# Reshaping a nanobody against an archaeal DUF59 protein

The target was a DUF59 domain-containing protein from Archaea.

Target sequence: MSRKKRDYAARNLARILKERTDPHGYPMNDEGIVRRLTISDEGDVKMWLKPKMAHCPCCLHDMLLLKEEIGSQRGVSSVKFKIVDIPGSEEWDAALS

Starting nanobody, numbered sequentially like the target: QVQLQESGGGLVQAGGSLRLSCAASEHAFDVLAGGWFRQAPGKEREFVAAINWSGSRTYYADSVKGRFTISRDNAKRTQYLQMSSLKPEDTAVYYCAASPSVGLSTEESEYDYWGQGTQVTVSS

In silico complex, binder last:
Amino acid sequence: MSRKKRDYAARNLARILKERTDPHGYPMNDEGIVRRLTISDEGDVKMWLKPKMAHCPCCLHDMLLLKEEIGSQRGVSSVKFKIVDIPGSEEWDAALS
Amino acid sequence: QVQLQESGGGLVQAGGSLRLSCAASEHAFDVLAGGWFRQAPGKEREFVAAINWSGSRTYYADSVKGRFTISRDNAKRTQYLQMSSLKPEDTAVYYCAASPSVGLSTEESEYDYWGQGTQVTVSS
């Protein structure tokens, strides 16, 4: 049933991201923010995210809320965000871990 | 892990239309970008069309713009290539592709998942 778990996770991620915007109104389904997304058979979600700005506390807070929302979904066993393509990405990674 | 299977290819007269379908094995496809490529005999595989994971944005090679339409139906785990005003130079094996890069890409190397191809032959 692991494929069914991944399918639930994928449907839920698609629903959540489809109409979601960041705090500045940019769509999350745009390659400018969500750069890559993978889901394991076990429901382990990994997302690579590029914040619009390197220093944006509201963007970081929104990503924490997003992480919690995704983590509560049927089919999702874990959520890991990786921040890419900005200076200070490691500090973001630590805050989102 | 996502497996892709094309269908809908065949022989068609110039000026005709075909609709290619690409079925994915699982809903993990719902968060992948989609693409179509083609390869004519003796030529390198070339980009045809791309669609982002949600279906909201599309991009086309200049040679097919205005004649081909890429679309997707995530409920059915399928993407489509509607081909119209077909020309003999459209003759090729057409490949369905998908990428974990959720946006649009024309680069073959960005696509991790590939179908086995379907032949389209356009006669004059």

All structures and binding effects described here were predicted by computer, not measured.

## Round 1

Val31Leu + Val102Arg improved predicted binding. In CDR1, Leu31 kept valine's contacts with target Ala14 and Leu37 and also reached Ala10. In CDR3, Arg102 retained the backbone hydrogen bond to target Arg35, while its long polar side chain added hydrogen bonds to the target's Asn29 and Val34 backbone. Binder Asn52 and Trp53 also gained hydrogen bonds to target Glu31. Either replacement could have helped, and both entered the template, the best design so far.

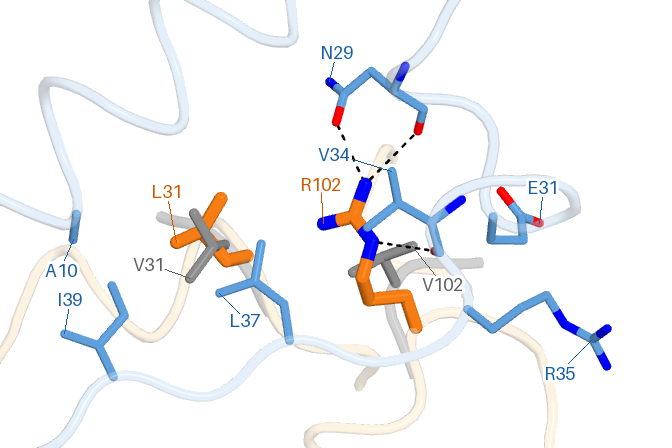
Val31Leu and Val102Arg near target Ala10, Asn29, Val34 and Leu37, with old side chains gray, new ones orange and target residues blue. Here and below, any dashes link polar atoms that lie close in one sampled model; the discussion ignores those that don't recur across predictions.

## Round 2

The predicted effect of Pro100Leu + Gly103Glu was strongly negative. Pro100 had rested against target Arg36 and Thr38, its backbone hydrogen-bonded to Leu37; leucine touched target Arg6 instead. Glu103 formed a salt bridge with target Arg36, but binder Asp112 lost its own, and Arg102 lost its backbone bond to target Arg35. The new charge pair probably could not compensate for disrupted pairing with the target strand.

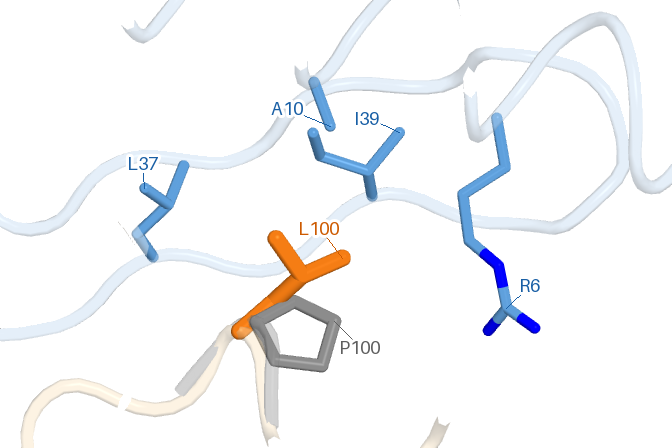
Pro100Leu near target Arg6 and Leu37, with the old binder laid onto the new pose.

## Round 3

With Leu31Met + Gly103Lys, predicted affinity decreased. Methionine kept leucine's contacts and added target Leu13. Lys103 reached target Glu31, which glycine had only grazed, but brought positive charge close to target Arg35. That repulsion may have contributed, as may the loss of binder Ser101's hydrogen bond to target Arg36.

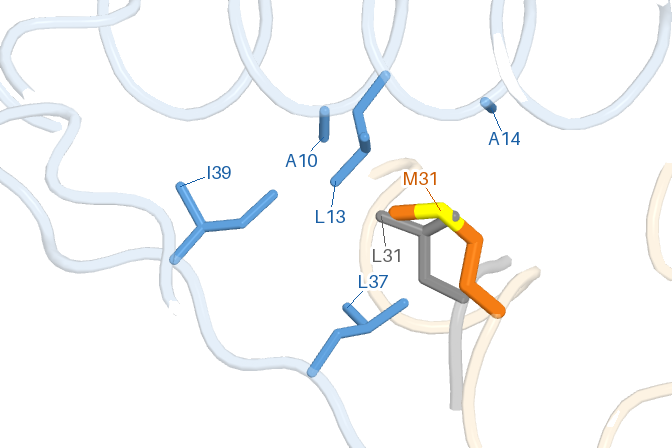
Leu31Met beside target Ala10, Leu13, Ala14 and Leu37.

## Round 4

Leu31Val + Arg102Gly was expected to give a weaker binder. Valine still covered the target's hydrophobic patch, but glycine gave up Arg102's hydrogen bonds and close packing. The nanobody shifted, and its Glu26 switched salt-bridge partners from target Arg6 to Arg11. This suggested that arginine had helped anchor the pose.

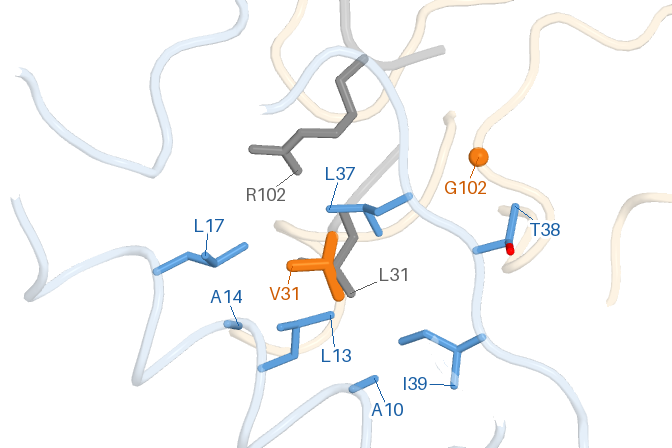
Leu31Val and Arg102Gly with target Ala10, Ala14, Leu37 and Thr38.

## Round 5

Predicted binding was reduced by Asn52Ser + Ser101Asp. In CDR2, the shorter Ser52 hydrogen-bonded to target Asp30 in place of Glu31, and neighboring Trp53 also lost its hold on Glu31. Asp101 might have seemed a natural partner for target Arg36, yet it lost serine's hydrogen bond and formed no salt bridge.

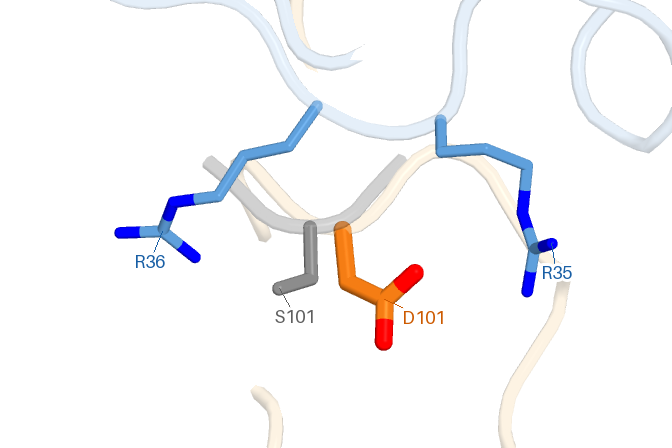
Ser101Asp near target Arg35 and Arg36.

## Round 6

Leu31Met + Arg102Lys sharply decreased predicted affinity. This time methionine lost contact with target Ala10. Lysine preserved the positive charge and the backbone bond to target Arg35, but not the hydrogen bonds to Asn29 and Val34. Arginine's branched guanidinium group can bridge several acceptors, so charge alone was probably insufficient here.

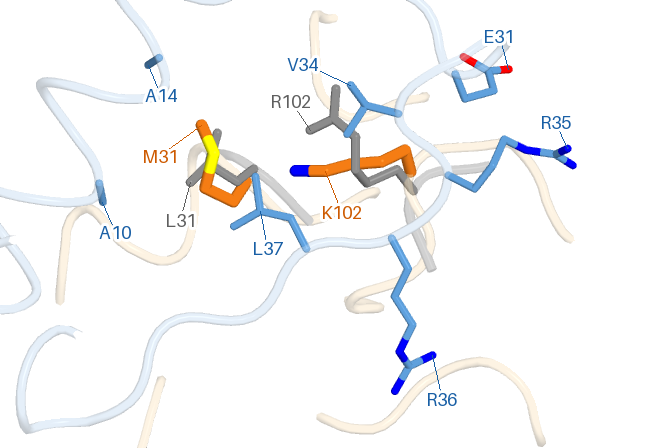
Leu31Met and Arg102Lys with target Ala10, Glu31, Val34 and Arg35.

## Round 7

For Asn52Arg + Arg102Lys, the predicted effect was strongly negative. The complex could not be modelled reliably, leaving the new contacts unknown. Both replacements removed side chains that had hydrogen-bonded to the target loop, at Glu31 and Asn29 respectively.

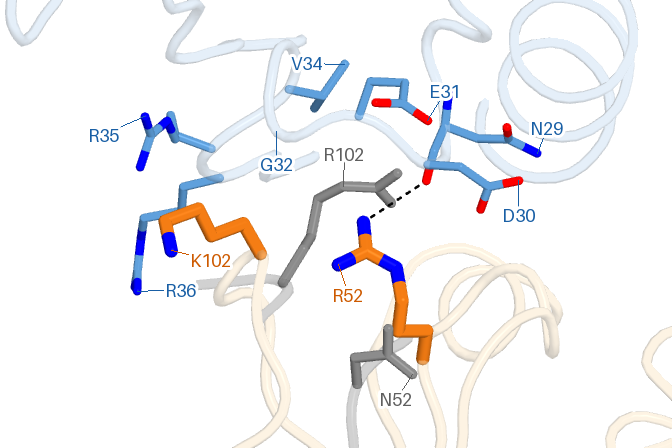
Asn52Arg and Arg102Lys near target Asn29, Asp30, Glu31 and Val34.

## Round 8

Ser101Thr + Gly103Asn reduced predicted binding. Threonine's hydroxyl preserved the hydrogen bond to target Arg36, while Asn103 only brushed target Arg35. The apparent cost lay elsewhere: binder Asn52 and Trp53 lost their hydrogen bonds to target Glu31, and binder Glu26 approached the like-charged target Asp7.

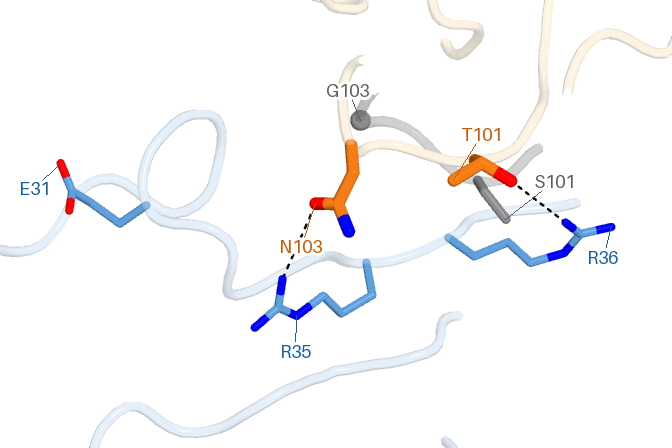
Ser101Thr and Gly103Asn with target Glu31, Arg35 and Arg36.

## Round 9

The design carrying Ser101Gln + Gly103His was expected to be a weaker binder. Glutamine did not reproduce serine's hydrogen bond to target Arg36, and histidine engaged target Glu31 no more than glycine had. Binder Pro100 also lost its backbone bond to target Leu37, so the added bulk may have disturbed CDR3's fit.

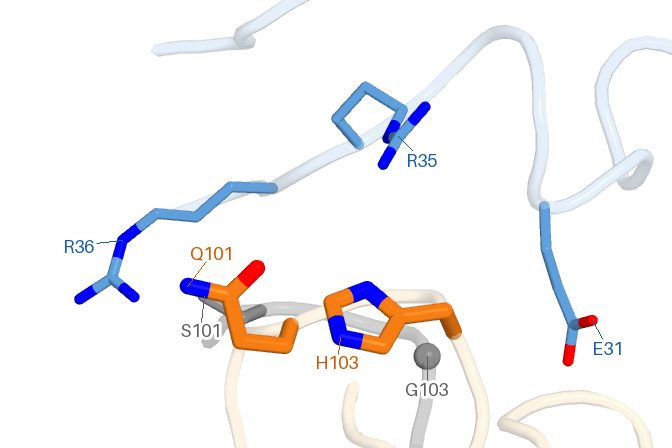
Ser101Gln and Gly103His near target Glu31, Arg35 and Arg36.

## Round 10

Predicted affinity decreased steeply with Asn52His + Ser101Asn. Asn101 maintained the hydrogen bond to target Arg36, but His52 lost asparagine's bond to target Glu31. Binder Trp53 lost its bonds to target Asn29 and Glu31 too. The histidine ring may have fitted this polar site less well than a small amide.

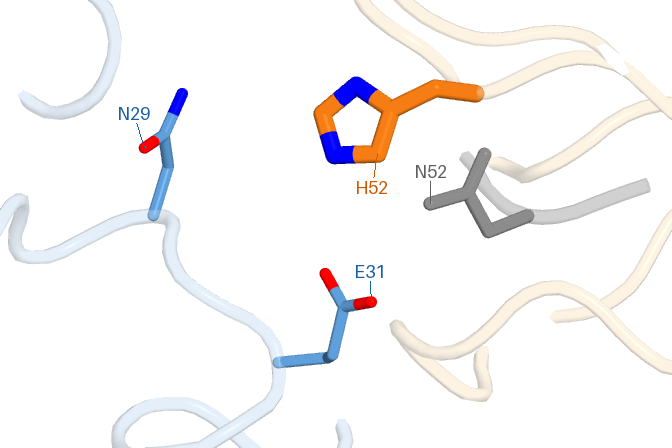
Asn52His beside target Asn29 and Glu31.

## Round 11

Leu31Ile + Leu32Phe had a large negative predicted effect. Leu31 had occupied the target's hydrophobic patch, while Leu32 had scarcely reached target Leu37. Isoleucine branches nearer the backbone and might have fitted differently, but no dependable structure emerged to explain the result.

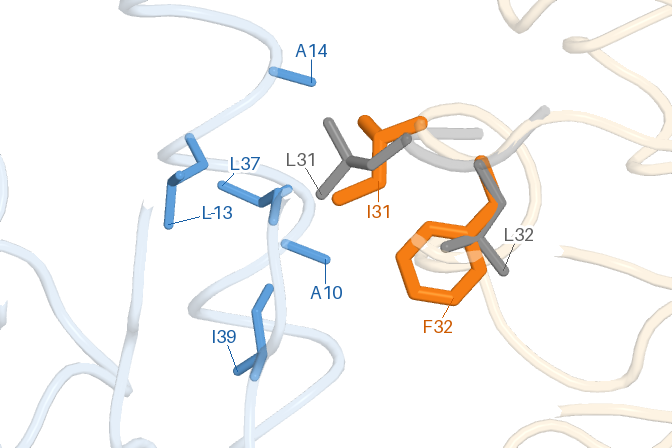
Leu31Ile and Leu32Phe near target Ala10, Ala14 and Leu37.

## Round 12

Predicted binding was greatly reduced with Leu31Gly + Arg102Trp. Glycine removed the side chain covering target Ala10, Ala14 and Leu37, and tryptophan put a bulky ring in place of a versatile hydrogen-bond donor. Either could have been costly, though the binder's placement was too uncertain to tell.

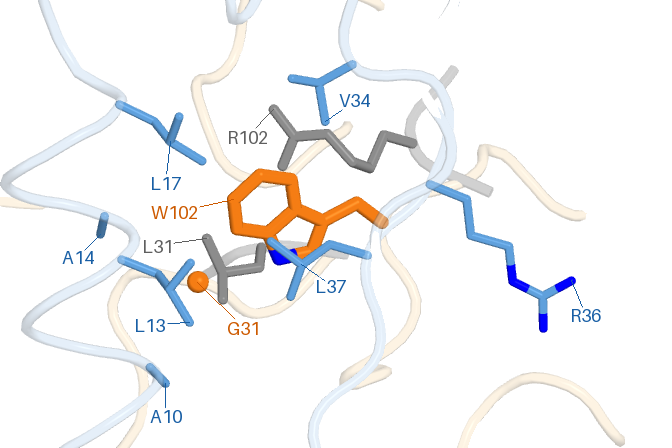
Leu31Gly and Arg102Trp with target Ala14, Val34, Arg36 and Leu37.

## Round 13

Leu31Arg + Gly103Asp was expected to produce a much weaker binder. No trustworthy arrangement of the complex was found. A charged arginine would plausibly suit leucine's nonpolar site poorly, while aspartate would restrict the backbone where glycine had allowed freedom.

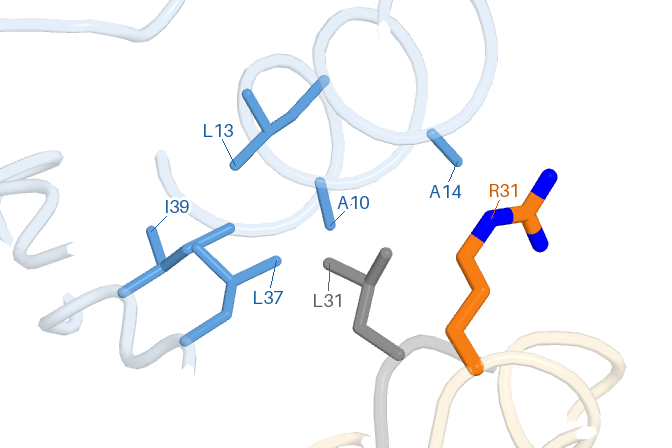
Leu31Arg near target Ala10, Leu13, Ala14 and Leu37.

## Round 14

Leu32Phe + Ser101Asn greatly improved predicted binding, and both replacements joined the template. Asn101 kept the hydrogen bond to target Arg36 and also lay against that residue. Phe32, like leucine, only skimmed target Leu37, while binder His27 gained a hydrogen bond to target Asp7. These modest changes did not explain so large a gain. Each replacement had already appeared in an unfavorable pair, showing how a partner can obscure a replacement's value.

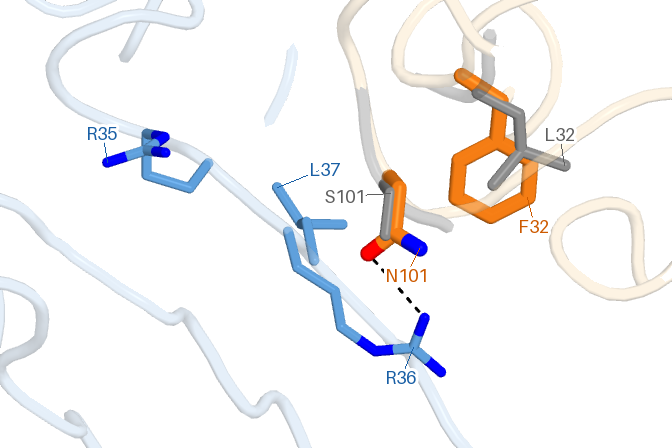
Leu32Phe and Ser101Asn with target Arg35, Arg36 and Leu37.

## Round 15

The predicted effect of Ala28Leu + Pro100Glu was positive, and this design became the template. Alanine had made little contact, whereas Leu28 nestled against target Arg6 and Ile39. Glu100 preserved proline's packing and its backbone bond to target Leu37, which Leu100 had lost, and added a salt bridge to target Arg36. Both additions were chemically plausible gains, but their contributions were not separated.

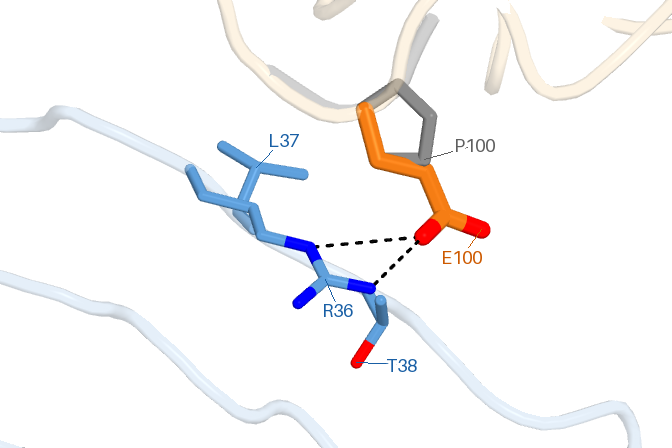
Pro100Glu beside target Arg36, Leu37 and Thr38.

## Round 16

With Arg102Asn + Gly103Leu, predicted affinity decreased substantially. Asparagine kept the backbone bond to target Arg35 but seemed too short to reach the Asn29 and Val34 backbone as arginine had. Leu103 gained contact with target Arg35, while binder Asn52 lost its hold on target Glu31.

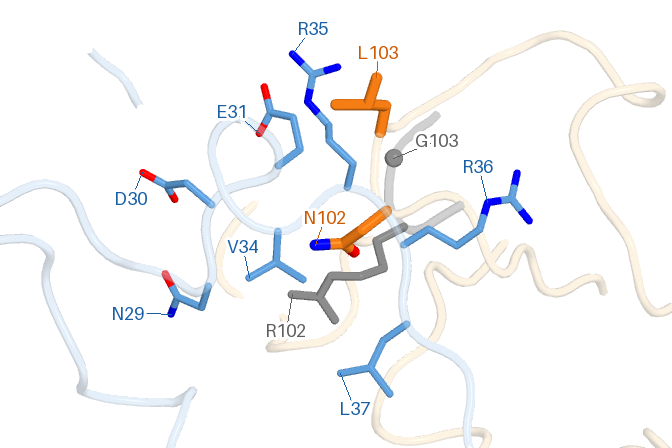
Arg102Asn and Gly103Leu with target Asn29, Glu31, Val34 and Arg35.

## Round 17

Leu31Val + Asn101Asp left predicted binding greatly reduced. The smaller valine no longer reached target Ala10, and aspartate again failed to pair with target Arg36, giving up asparagine's packing. Binder Glu100 lost its backbone bond to target Leu37, and Arg102 its bond to target Asn29. Adjacent acidic side chains may have unsettled CDR3.

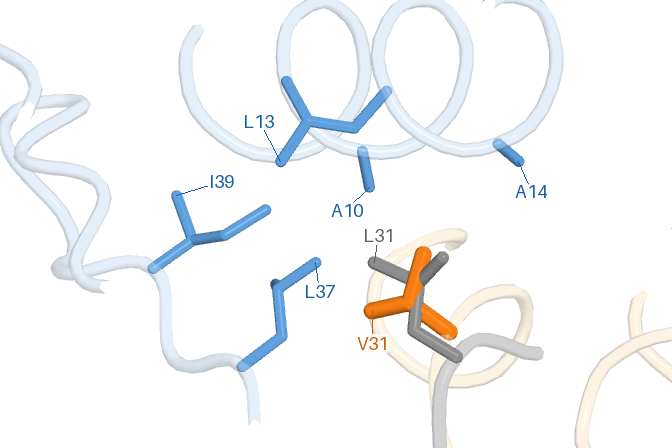
Leu31Val near target Ala10, Ala14 and Leu37.

## Round 18

The predicted effect of Leu31Phe + Phe32Pro was strongly negative. Both original side chains had contacted target Leu37 in the template. A ring at position 31 might have crowded the patch, and proline might have distorted CDR1, but the modelled complex was too uncertain to show either.

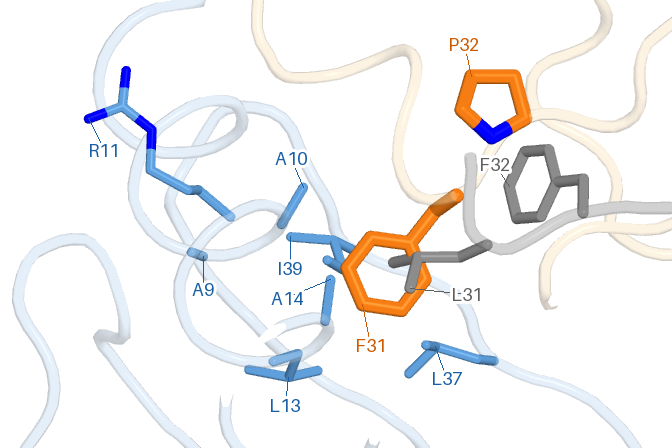
Leu31Phe and Phe32Pro with target Ala10, Leu13, Ala14 and Leu37.

## The final design and what the target wants

The best design came from round 15 and carried Ala28Leu + Val31Leu + Leu32Phe + Pro100Glu + Ser101Asn + Val102Arg. It had a confidently modelled interface and was expected to be a much stronger binder than the starting nanobody.

Final sequence: QVQLQESGGGLVQAGGSLRLSCAASEHLFDLFAGGWFRQAPGKEREFVAAINWSGSRTYYADSVKGRFTISRDNAKRTQYLQMSSLKPEDTAVYYCAASENRGLSTEESEYDYWGQGTQVTVSS

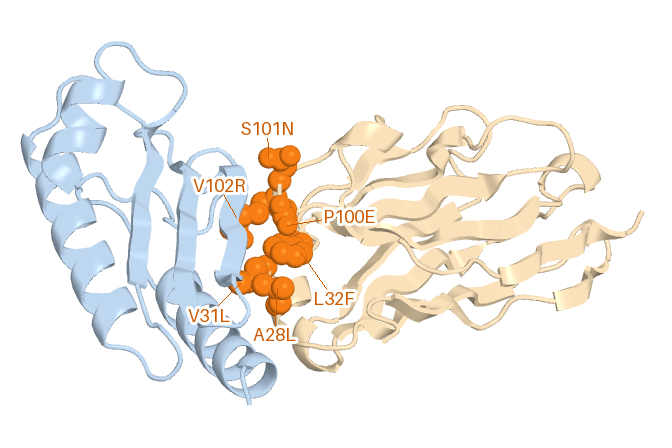
The final complex, with the target pale blue, the binder pale orange and side chains differing from the start shown as orange spheres.

The predictions favored a CDR3 whose backbone paired with target Arg35 and Leu37. Around target Arg36, they favored glutamate at binder position 100 for a salt bridge and neutral asparagine at 101 for close contact. Position 102 was best served by arginine, which reached the backbone of target Asn29 and Val34.

In CDR1, they favored hydrophobic side chains: Leu28 against target Arg6 and Ile39, Leu31 over target Ala10, Ala14 and Leu37, and Phe32 beside target Leu37. Binder Glu26 formed salt bridges with target Arg3 and Arg6, and His27 met target Asp7 and Arg11. In CDR2, Asn52, Trp53 and Arg57 held the target loop at Asn29 and Glu31 through hydrogen bonding, packing and a salt bridge.

The predictions argued against aspartate at binder position 101, replacing Asn52, Arg102 or Gly103, and moving away from leucine at 31. Since replacements always came in pairs, these preferences remained inferences. Overall, the favored designs added contacts while preserving both the backbone pairing and the hold on the target loop.